Interviewer: Which surface of the target does this binder cover?

Designer: A patch of loops and a tyrosine-bearing helix end on a Prevotellaceae protein, the polymerase beta nucleotidyltransferase domain-containing protein. All structures and outcomes here are computed, not measured.

Interviewer: The target sequence is: MAEFGIEDEYMEELLDILRQLPEIEQAVVYGSRARGDYHRTSDIDLLLYGEKLTDEVVSTLRTKLYYSRIPYLFDLNIFDNLTNPTFINNVKRDGKVLYSR

The starting 81-residue minibinder is: HKLTIKEAVREFAEEKGIPELAKEFAEEYPELNGLEVTEEVVDRILLYFKEVLIPFGKREGLDSPKLRKEFIKFLDKVLNQ

Structure prediction before any mutation:
């Protein structure tokens, strides 16, 4: 069974892209992909960690994912930017590490 | 009667006023044309639509990211009766 509903070939490309951006120290899947109640069309929700992580790095990541061969949409957030307590609680409850440097 | 992939892409492209997108998709991926839109093939539909849409949108000056999001919503409706 594919991890988070992501087929192995797409996961490998995702991990390769994440490795290209050293400011990204960790990526945590949350939402339906982490819970297991996703649809085939569901977004992949990623929470990104890194001391040097910036909106510019996330924009670069978004562009790399857009031009990749990964079929899914990504919802990308920076952990240090989080302000919504409901969102933070959902990640604490459901989040699963997808990538760590 | 469920839509084939060719029918779904054509219906979407005509709704958006860009029927040439559907022609390019059908020509590029003929092996998909007769398949039904089902959950088993959604990843392939999404990938190959993206592969046609991005260069098409560059040539035609279209908002490809927006069209891609709209197509995914359209497919979701097709999959949910």
């Amino acid at each position: 069974m594919a991890e988070f509903g992501i087929e192995d070939e797409y996961m490998e490309e995702l991990l390769d892209i994440l490795r290209q951006l050293p400011e990204i120290e960790q990526a945590v899947v949350y939402g339906s992909r982490a819970r297991g109640d996703y649809h085939r069309t569901s977004d992949i929700d990623l929470l990104l960690y890194g001391e040097k992580l910036t909106d510019e790095v996330v924009s670069t990541l978004r562009t790399k994912l857009y031009y990749s061969r990964i079929p899914y949409l990504f919802d990308l957030n920076i952990f240090d930017n989080l302000t919504n307590p409901t969102f933070i609680n959902n990640v604490k409850r459901d989040g699963k590490v997808l990538y760590s440097r | 009667h469920k839509l084939t992939i060719k029918e779904a892409v054509r219906e979407f492209a005509e709704e958006k006023g860009i029927p040439e997108l559907a022609k390019e998709f059908a020509e590029e991926y003929p092996e998909l044309n007769g398949l039904e839109v089902t959950e088993e093939v959604v990843d392939r539909i999404l990938l190959y639509f993206k592969e046609v849409l991005i260069p098409f949108g560059k040539r035609e000056g279209l908002d490809s990211p927006k069209l891609r999001k709209e197509f995914i919503k359209f497919l979701d409706k097709v999959l949910n009766q």

How do they meet?

Designer: Binder helices 3 and 4 lie against the target's stretch from Tyr66 to Leu73 and its loop residues Arg40 and Thr41. Each mutant is compared with the parent, meaning the best design so far.

Interviewer: In binder helix 4, Arg68 hydrogen-bonds to the backbone of target Pro71 and Tyr72 and rests on Leu73. Does Arg68→Gln help, hurt, or do neither?

Designer: It helps in the prediction, and this mutant becomes the parent. Glutamine only grazes target Tyr66, Pro71 and Leu73, while binder Arg44 gains a salt bridge to target Glu9. The shorter side chain may let the binder settle differently.

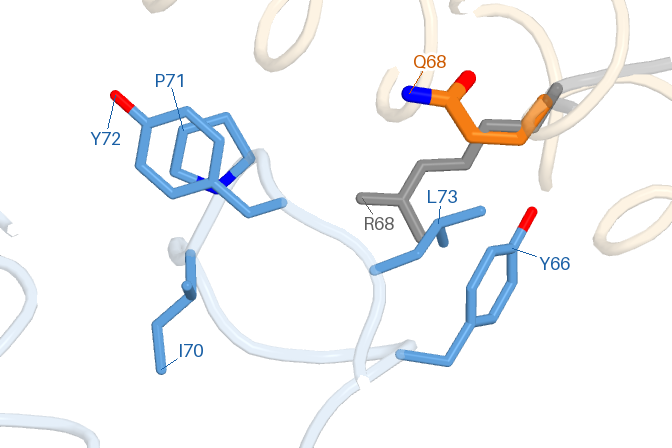
Arg68→Gln near target Tyr66, Pro71, Tyr72 and Leu73, with the old side chain gray, the new one orange and target residues blue. Throughout, dashed lines are the polar contacts of just the one model drawn; the text counts only contacts that most of the models share.

Interviewer: Is Lys50→Met + Pro65→Leu positive, negative or null for affinity? Both original residues touch target Tyr66, and Lys50, in helix 3, hydrogen-bonds to the target backbone at Tyr66, Ser68 and Ile70.

Designer: Strongly negative, by prediction, with no reliable bound arrangement. Methionine cannot donate lysine's hydrogen bonds, a plausible cause, though replacing the proline may also matter.

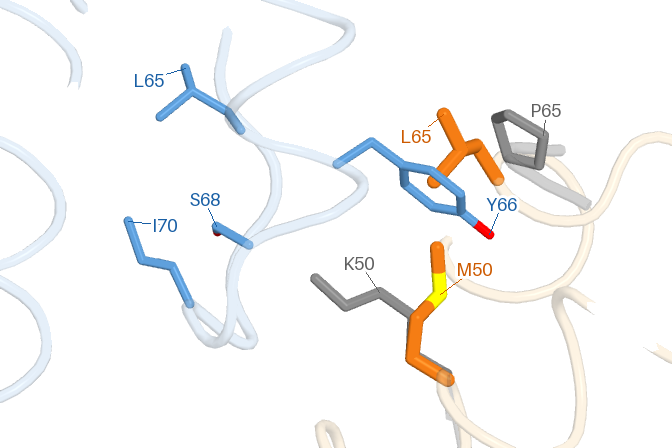
Lys50→Met + Pro65→Leu overlaid on the parent's pose, beside target Leu65, Tyr66, Ser68 and Ile70.

Interviewer: Does Arg44→Glu + Leu53→Gln, both in helix 3, make the binder stickier? Arg44 pairs with target Glu9, and Leu53 brushes target Tyr66.

Designer: No, it is predicted to be far less sticky, and its placement is uncertain. Glutamate could turn attraction to Glu9 into repulsion, but the two substitutions aren't separated.

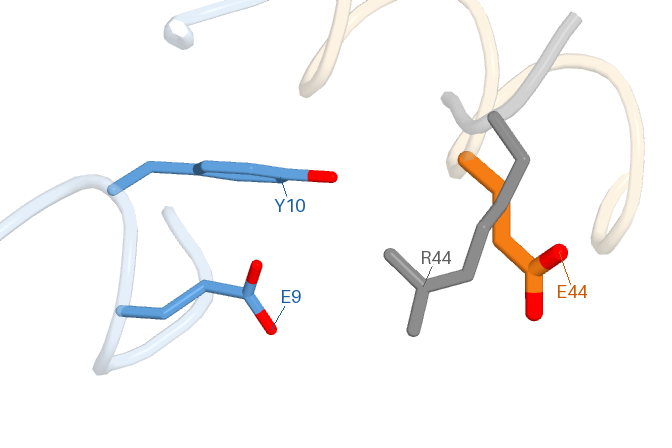
Arg44→Glu overlaid on the parent's pose, near target Glu9 and Tyr10.

Interviewer: What does Arg44→Tyr alone do to engagement, given that bridge to target Glu9?

Designer: Much weaker engagement is expected. Tyrosine finds no lasting contact, although binder Asp43 gains contacts with target Pro71 and Tyr72 and leaves the vicinity of target Glu7. I infer that the positive charge at 44 matters.

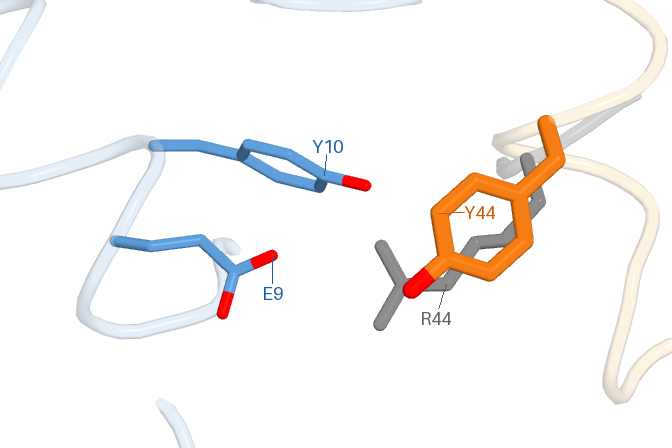
Arg44→Tyr with target Glu9 and Tyr10.

Interviewer: Binder loop residue Glu40 grazes target Arg40, and Pro65, in helix 4, sits against target Tyr66. Is Glu40→Ala + Pro65→Gly helpful, harmful or neutral?

Designer: Very harmful in the model, which cannot place the binder with confidence. Glycine removes proline's packing surface and rigidity, which may contribute.

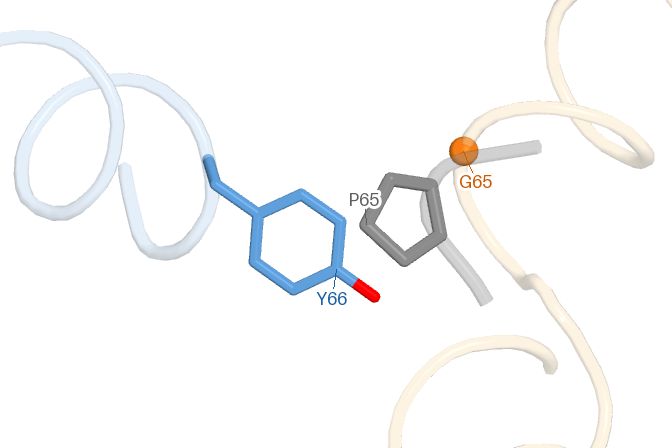
Pro65→Gly beside target Tyr66.

Interviewer: How do you rate Ile54→His + Gln68→Met for affinity? Ile54 lies against target Tyr66 and Tyr67; Gln68 skims target Tyr66, Pro71 and Leu73.

Designer: The prediction is strongly negative, with no dependable complex. Polar histidine may suit the tyrosine pair less than an aliphatic side chain does, though methionine could share the blame.

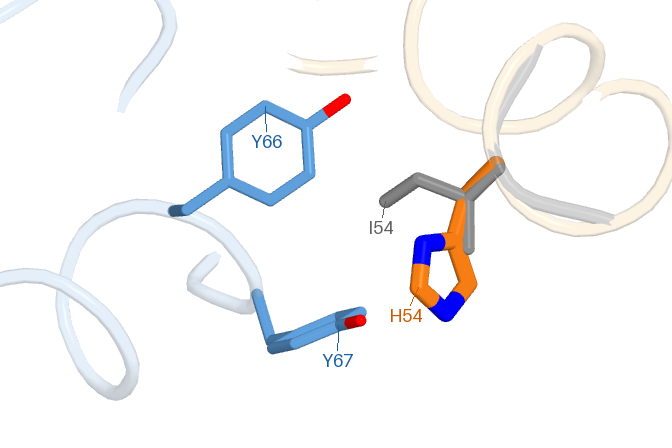
Ile54→His overlaid on the parent's pose, beside target Tyr66 and Tyr67.

Interviewer: Binder Leu46 just reaches target Pro71, and Pro65 meets target Tyr66. Is Leu46→Phe + Pro65→Val stickier?

Designer: No, far less sticky as modelled, and it lacks a trustworthy pose. A rigid phenyl ring might crowd the target loop, or valine might replace proline poorly.

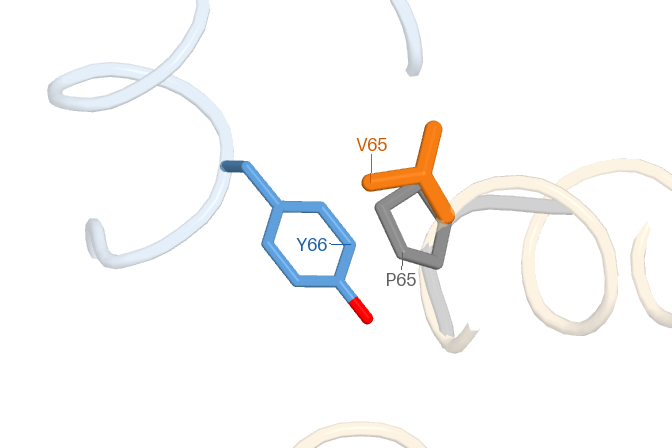
Pro65→Val overlaid on the parent's pose, beside target Tyr66.

Interviewer: Predict engagement for Lys50→Gln + Leu79→Glu. Lys50 holds the target backbone and touches Tyr66, while Leu79, in helix 4, brushes target Thr41.

Designer: Much weaker, the model suggests, with no clear docking. Glutamine can hydrogen-bond, but lacks the charged tip that lets lysine gather several carbonyls. The effect of Glu79 remains entangled with that.

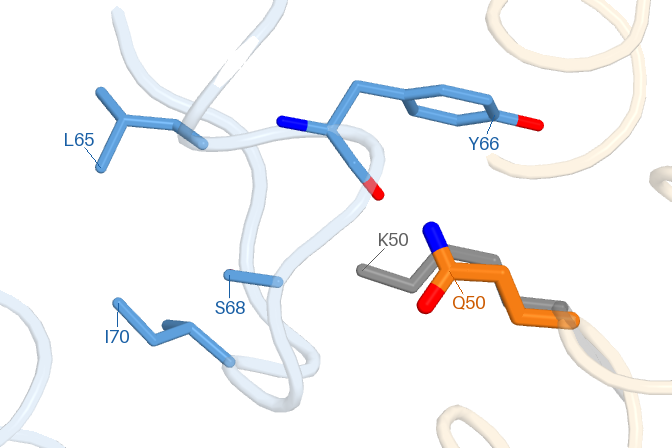
Lys50→Gln overlaid on the parent's pose, with target Leu65, Tyr66, Ser68 and Ile70.

Interviewer: Does Lys58→Ile + Ile72→Val help or hurt? Lys58, in helix 3, grazes target Tyr67; Ile72, in helix 4, presses on target Leu73.

Designer: It is predicted to hurt badly. Valine may leave a gap beside Leu73, but without a reliable pose the contacts cannot settle the cause.

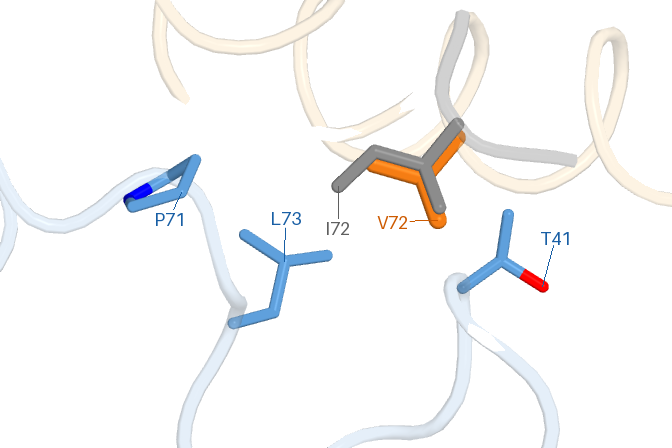
Ile72→Val among target Thr41, Pro71 and Leu73.

Interviewer: In helix 3, Leu46 skims target Pro71 and Glu51 forms a salt bridge with target Arg69. Is Leu46→Met + Glu51→Leu positive, negative or null?

Designer: Positive for predicted affinity, so both join Gln68 in the parent. Met46 nestles against target Thr41, Pro71 and Tyr72, while Leu51 hardly reaches Arg69. Binder Asp43 switches from target Tyr10 to Tyr72, Lys50 adds a hydrogen bond to the backbone of target Leu65, and binder Glu39 loses its backbone bond to target Arg40. Flexible methionine's packing may outweigh the lost bridge, though neither substitution is isolated.

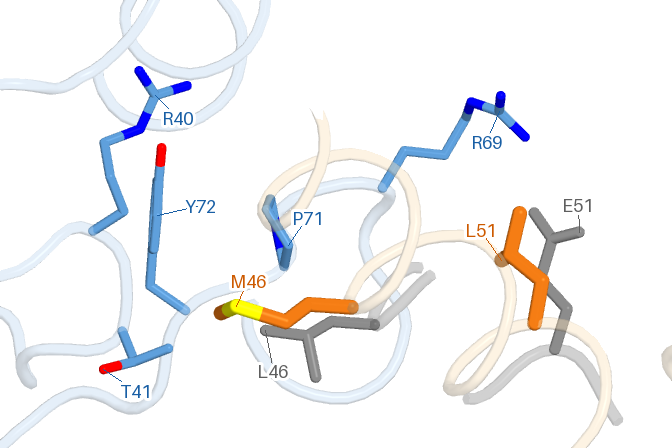
Leu46→Met + Glu51→Leu with target Thr41, Arg69, Pro71 and Tyr72.

Interviewer: Does Ile54→Val + Ser64→Gly make it stickier? Ile54 contacts target Tyr66 and Tyr67, and Ser64, in helix 4, brushes that Tyr66.

Designer: Yes, stickier by prediction, and both carry forward. Their own contacts stay alike, but binder Glu39 regains its bond to target Arg40 and Leu51 settles onto target Arg69. Smaller residues may permit a subtle repositioning.

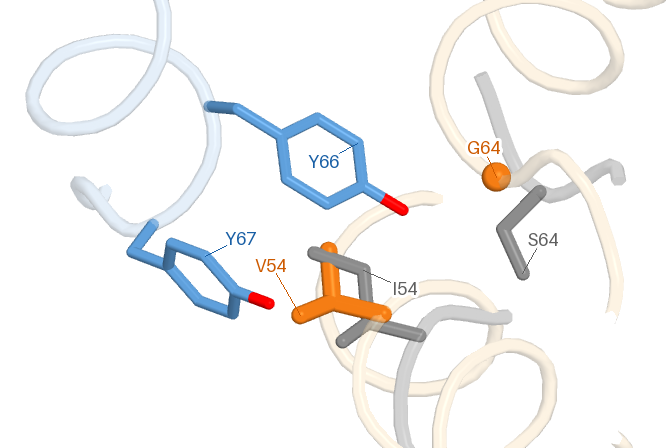
Ile54→Val + Ser64→Gly beside target Tyr66 and Tyr67.

Interviewer: With Leu51 now against target Arg69, what does Leu51→Met mean for engagement?

Designer: Essentially no predicted change, so the parent stays. Methionine also lies against Arg69, suggesting that either nonpolar side chain can cover the arginine's stalk.

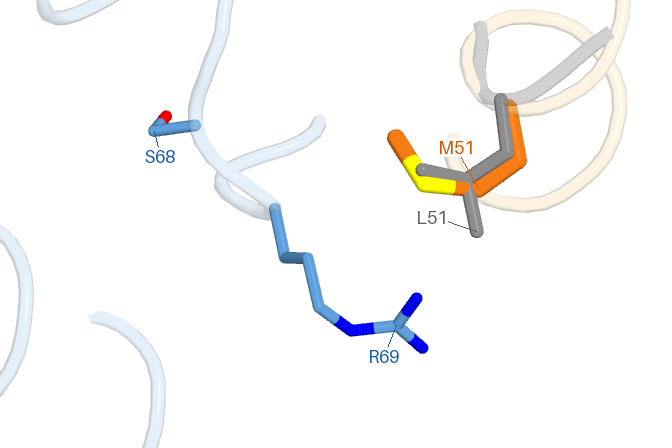
Leu51→Met near target Ser68 and Arg69.

Interviewer: Binder loop residue Glu36 has no stable target contact. Does Glu36→Leu help, hurt, or neither?

Designer: It is computed to be neutral and isn't kept. Leucine finds no partner either, presumably because the position is too far from the target.

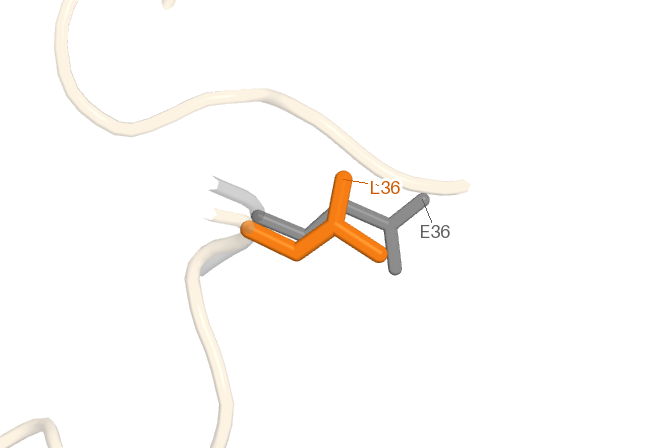
Glu36→Leu, with no target residue close enough to draw.

Interviewer: Rate Val54→Ile + Gly57→Ser, in helix 3, for affinity. Val54 rests on target Tyr66 and Tyr67; Gly57 has no regular partner.

Designer: Null, as predicted, and the parent stands. Isoleucine keeps both tyrosines, Ser57 grazes target Tyr66, and binder Gln68 packs against it too. Binder Glu39 and Leu51 lose their hold on target Arg40 and Arg69, so gains and losses may cancel.

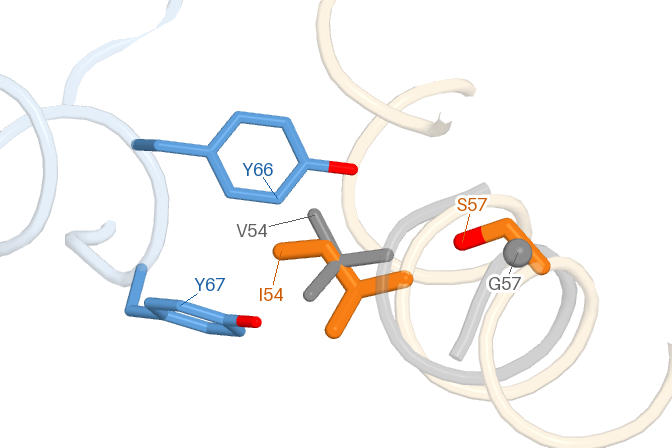
Val54→Ile + Gly57→Ser beside target Tyr66 and Tyr67.

Interviewer: Is Val42→Ala + Val54→Ile stickier? Val42, in helix 3, leans on target Arg40, and Val54 on the target's tyrosine pair.

Designer: No, about equally sticky in the model, so neither is kept. Alanine scarcely reaches Arg40, and isoleucine retains the tyrosines. Those Glu39 and Leu51 contacts drop out again, while binder Leu75 meets target Thr41. Position 54 seems to accept either branched residue.

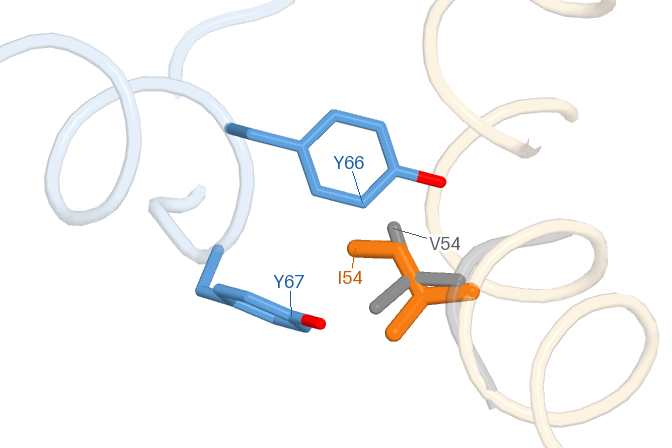
Val54→Ile with target Tyr66 and Tyr67.

Interviewer: What follows for engagement from Glu40→Asp + Leu79→Val? The originals lightly touch target Arg40 and Thr41, respectively.

Designer: No real change is expected, and the parent remains. Neither shorter side chain keeps a steady contact, so those touches probably contribute little.

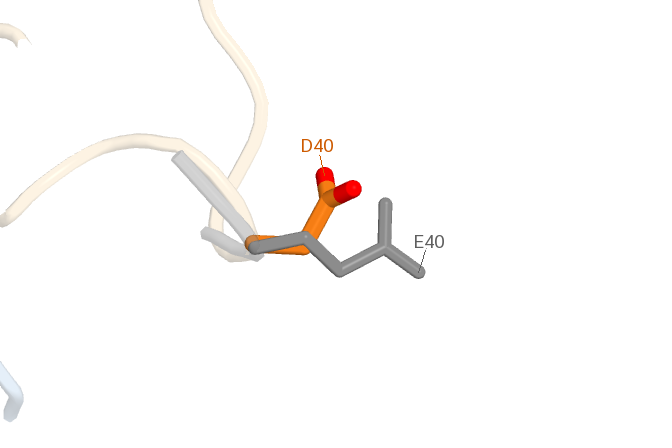
Glu40→Asp, with no target residue near enough to show.

Interviewer: Binder Asp43 bridges to target Arg40, hydrogen-bonds and packs with target Tyr72, and sits near the like charge of target Glu7. Leu53 grazes target Tyr66. Does Asp43→Met + Leu53→Tyr help or hurt?

Designer: It hurts greatly in the prediction. Met43 keeps only the Tyr72 packing, and Tyr53 merely brushes Tyr66, which now packs with binder Gln68 instead of Lys50. Losing aspartate's polar bonds may cost more than relieving the repulsion gains, though Tyr53 could contribute.

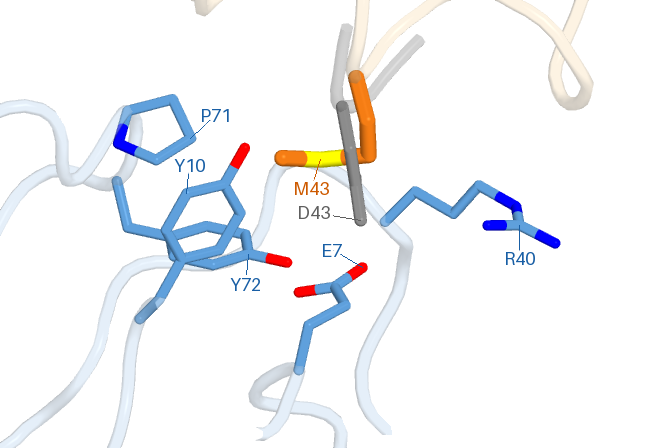
Asp43→Met among target Glu7, Tyr10, Arg40, Pro71 and Tyr72.

Interviewer: Which design comes out best overall?

Designer: The one carrying Leu46→Met + Glu51→Leu + Ile54→Val + Ser64→Gly + Arg68→Gln. It is predicted to be far better than the start, with a confidently modelled interface. Its sequence is: HKLTIKEAVREFAEEKGIPELAKEFAEEYPELNGLEVTEEVVDRIMLYFKLVLVPFGKREGLDGPKLQKEFIKFLDKVLNQ

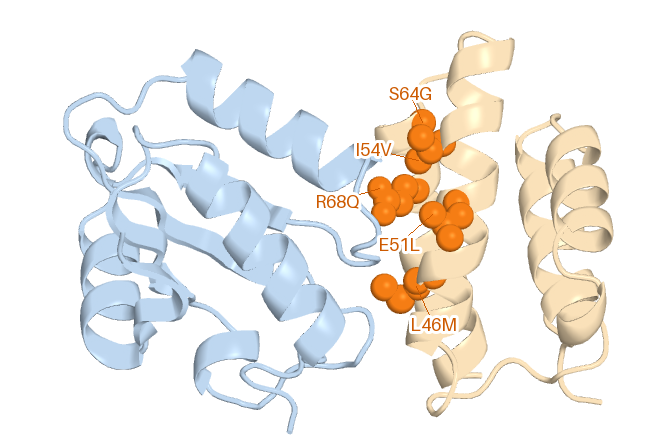
The final complex, with the target pale blue, the binder pale orange and side chains that differ from the start as orange spheres.

Interviewer: What does this target want from a binder?

Designer: The predictions favor polar anchors amid nonpolar packing. On binder helix 3, Lys50 bonds to the target backbone at Leu65, Tyr66, Ser68 and Ile70, and Asp43 pairs with target Arg40 and Tyr72. Arginine is favored at 44, where a lone change to tyrosine is very costly. Around these, flexible Met46 covers target Thr41, Pro71 and Tyr72; Leu47 and leucine or methionine at 51 cover target Arg69; and valine or isoleucine at 54 meets target Tyr66 and Tyr67.

On binder helix 4, Pro65 rests on target Tyr66, and Gln68, in the final model, hydrogen-bonds to the backbone of target Pro71. Binder Gln68, Lys69 and Ile72 surround target Leu73, while Asp76 bonds to target Thr41.

The predictions discourage removing the charges at binder 43, 44 and 50, replacing Pro65, shortening Ile72, or putting phenylalanine at 46 or histidine at 54. Except at 44, those warnings rest on paired substitutions, so the blame on any one position is tentative.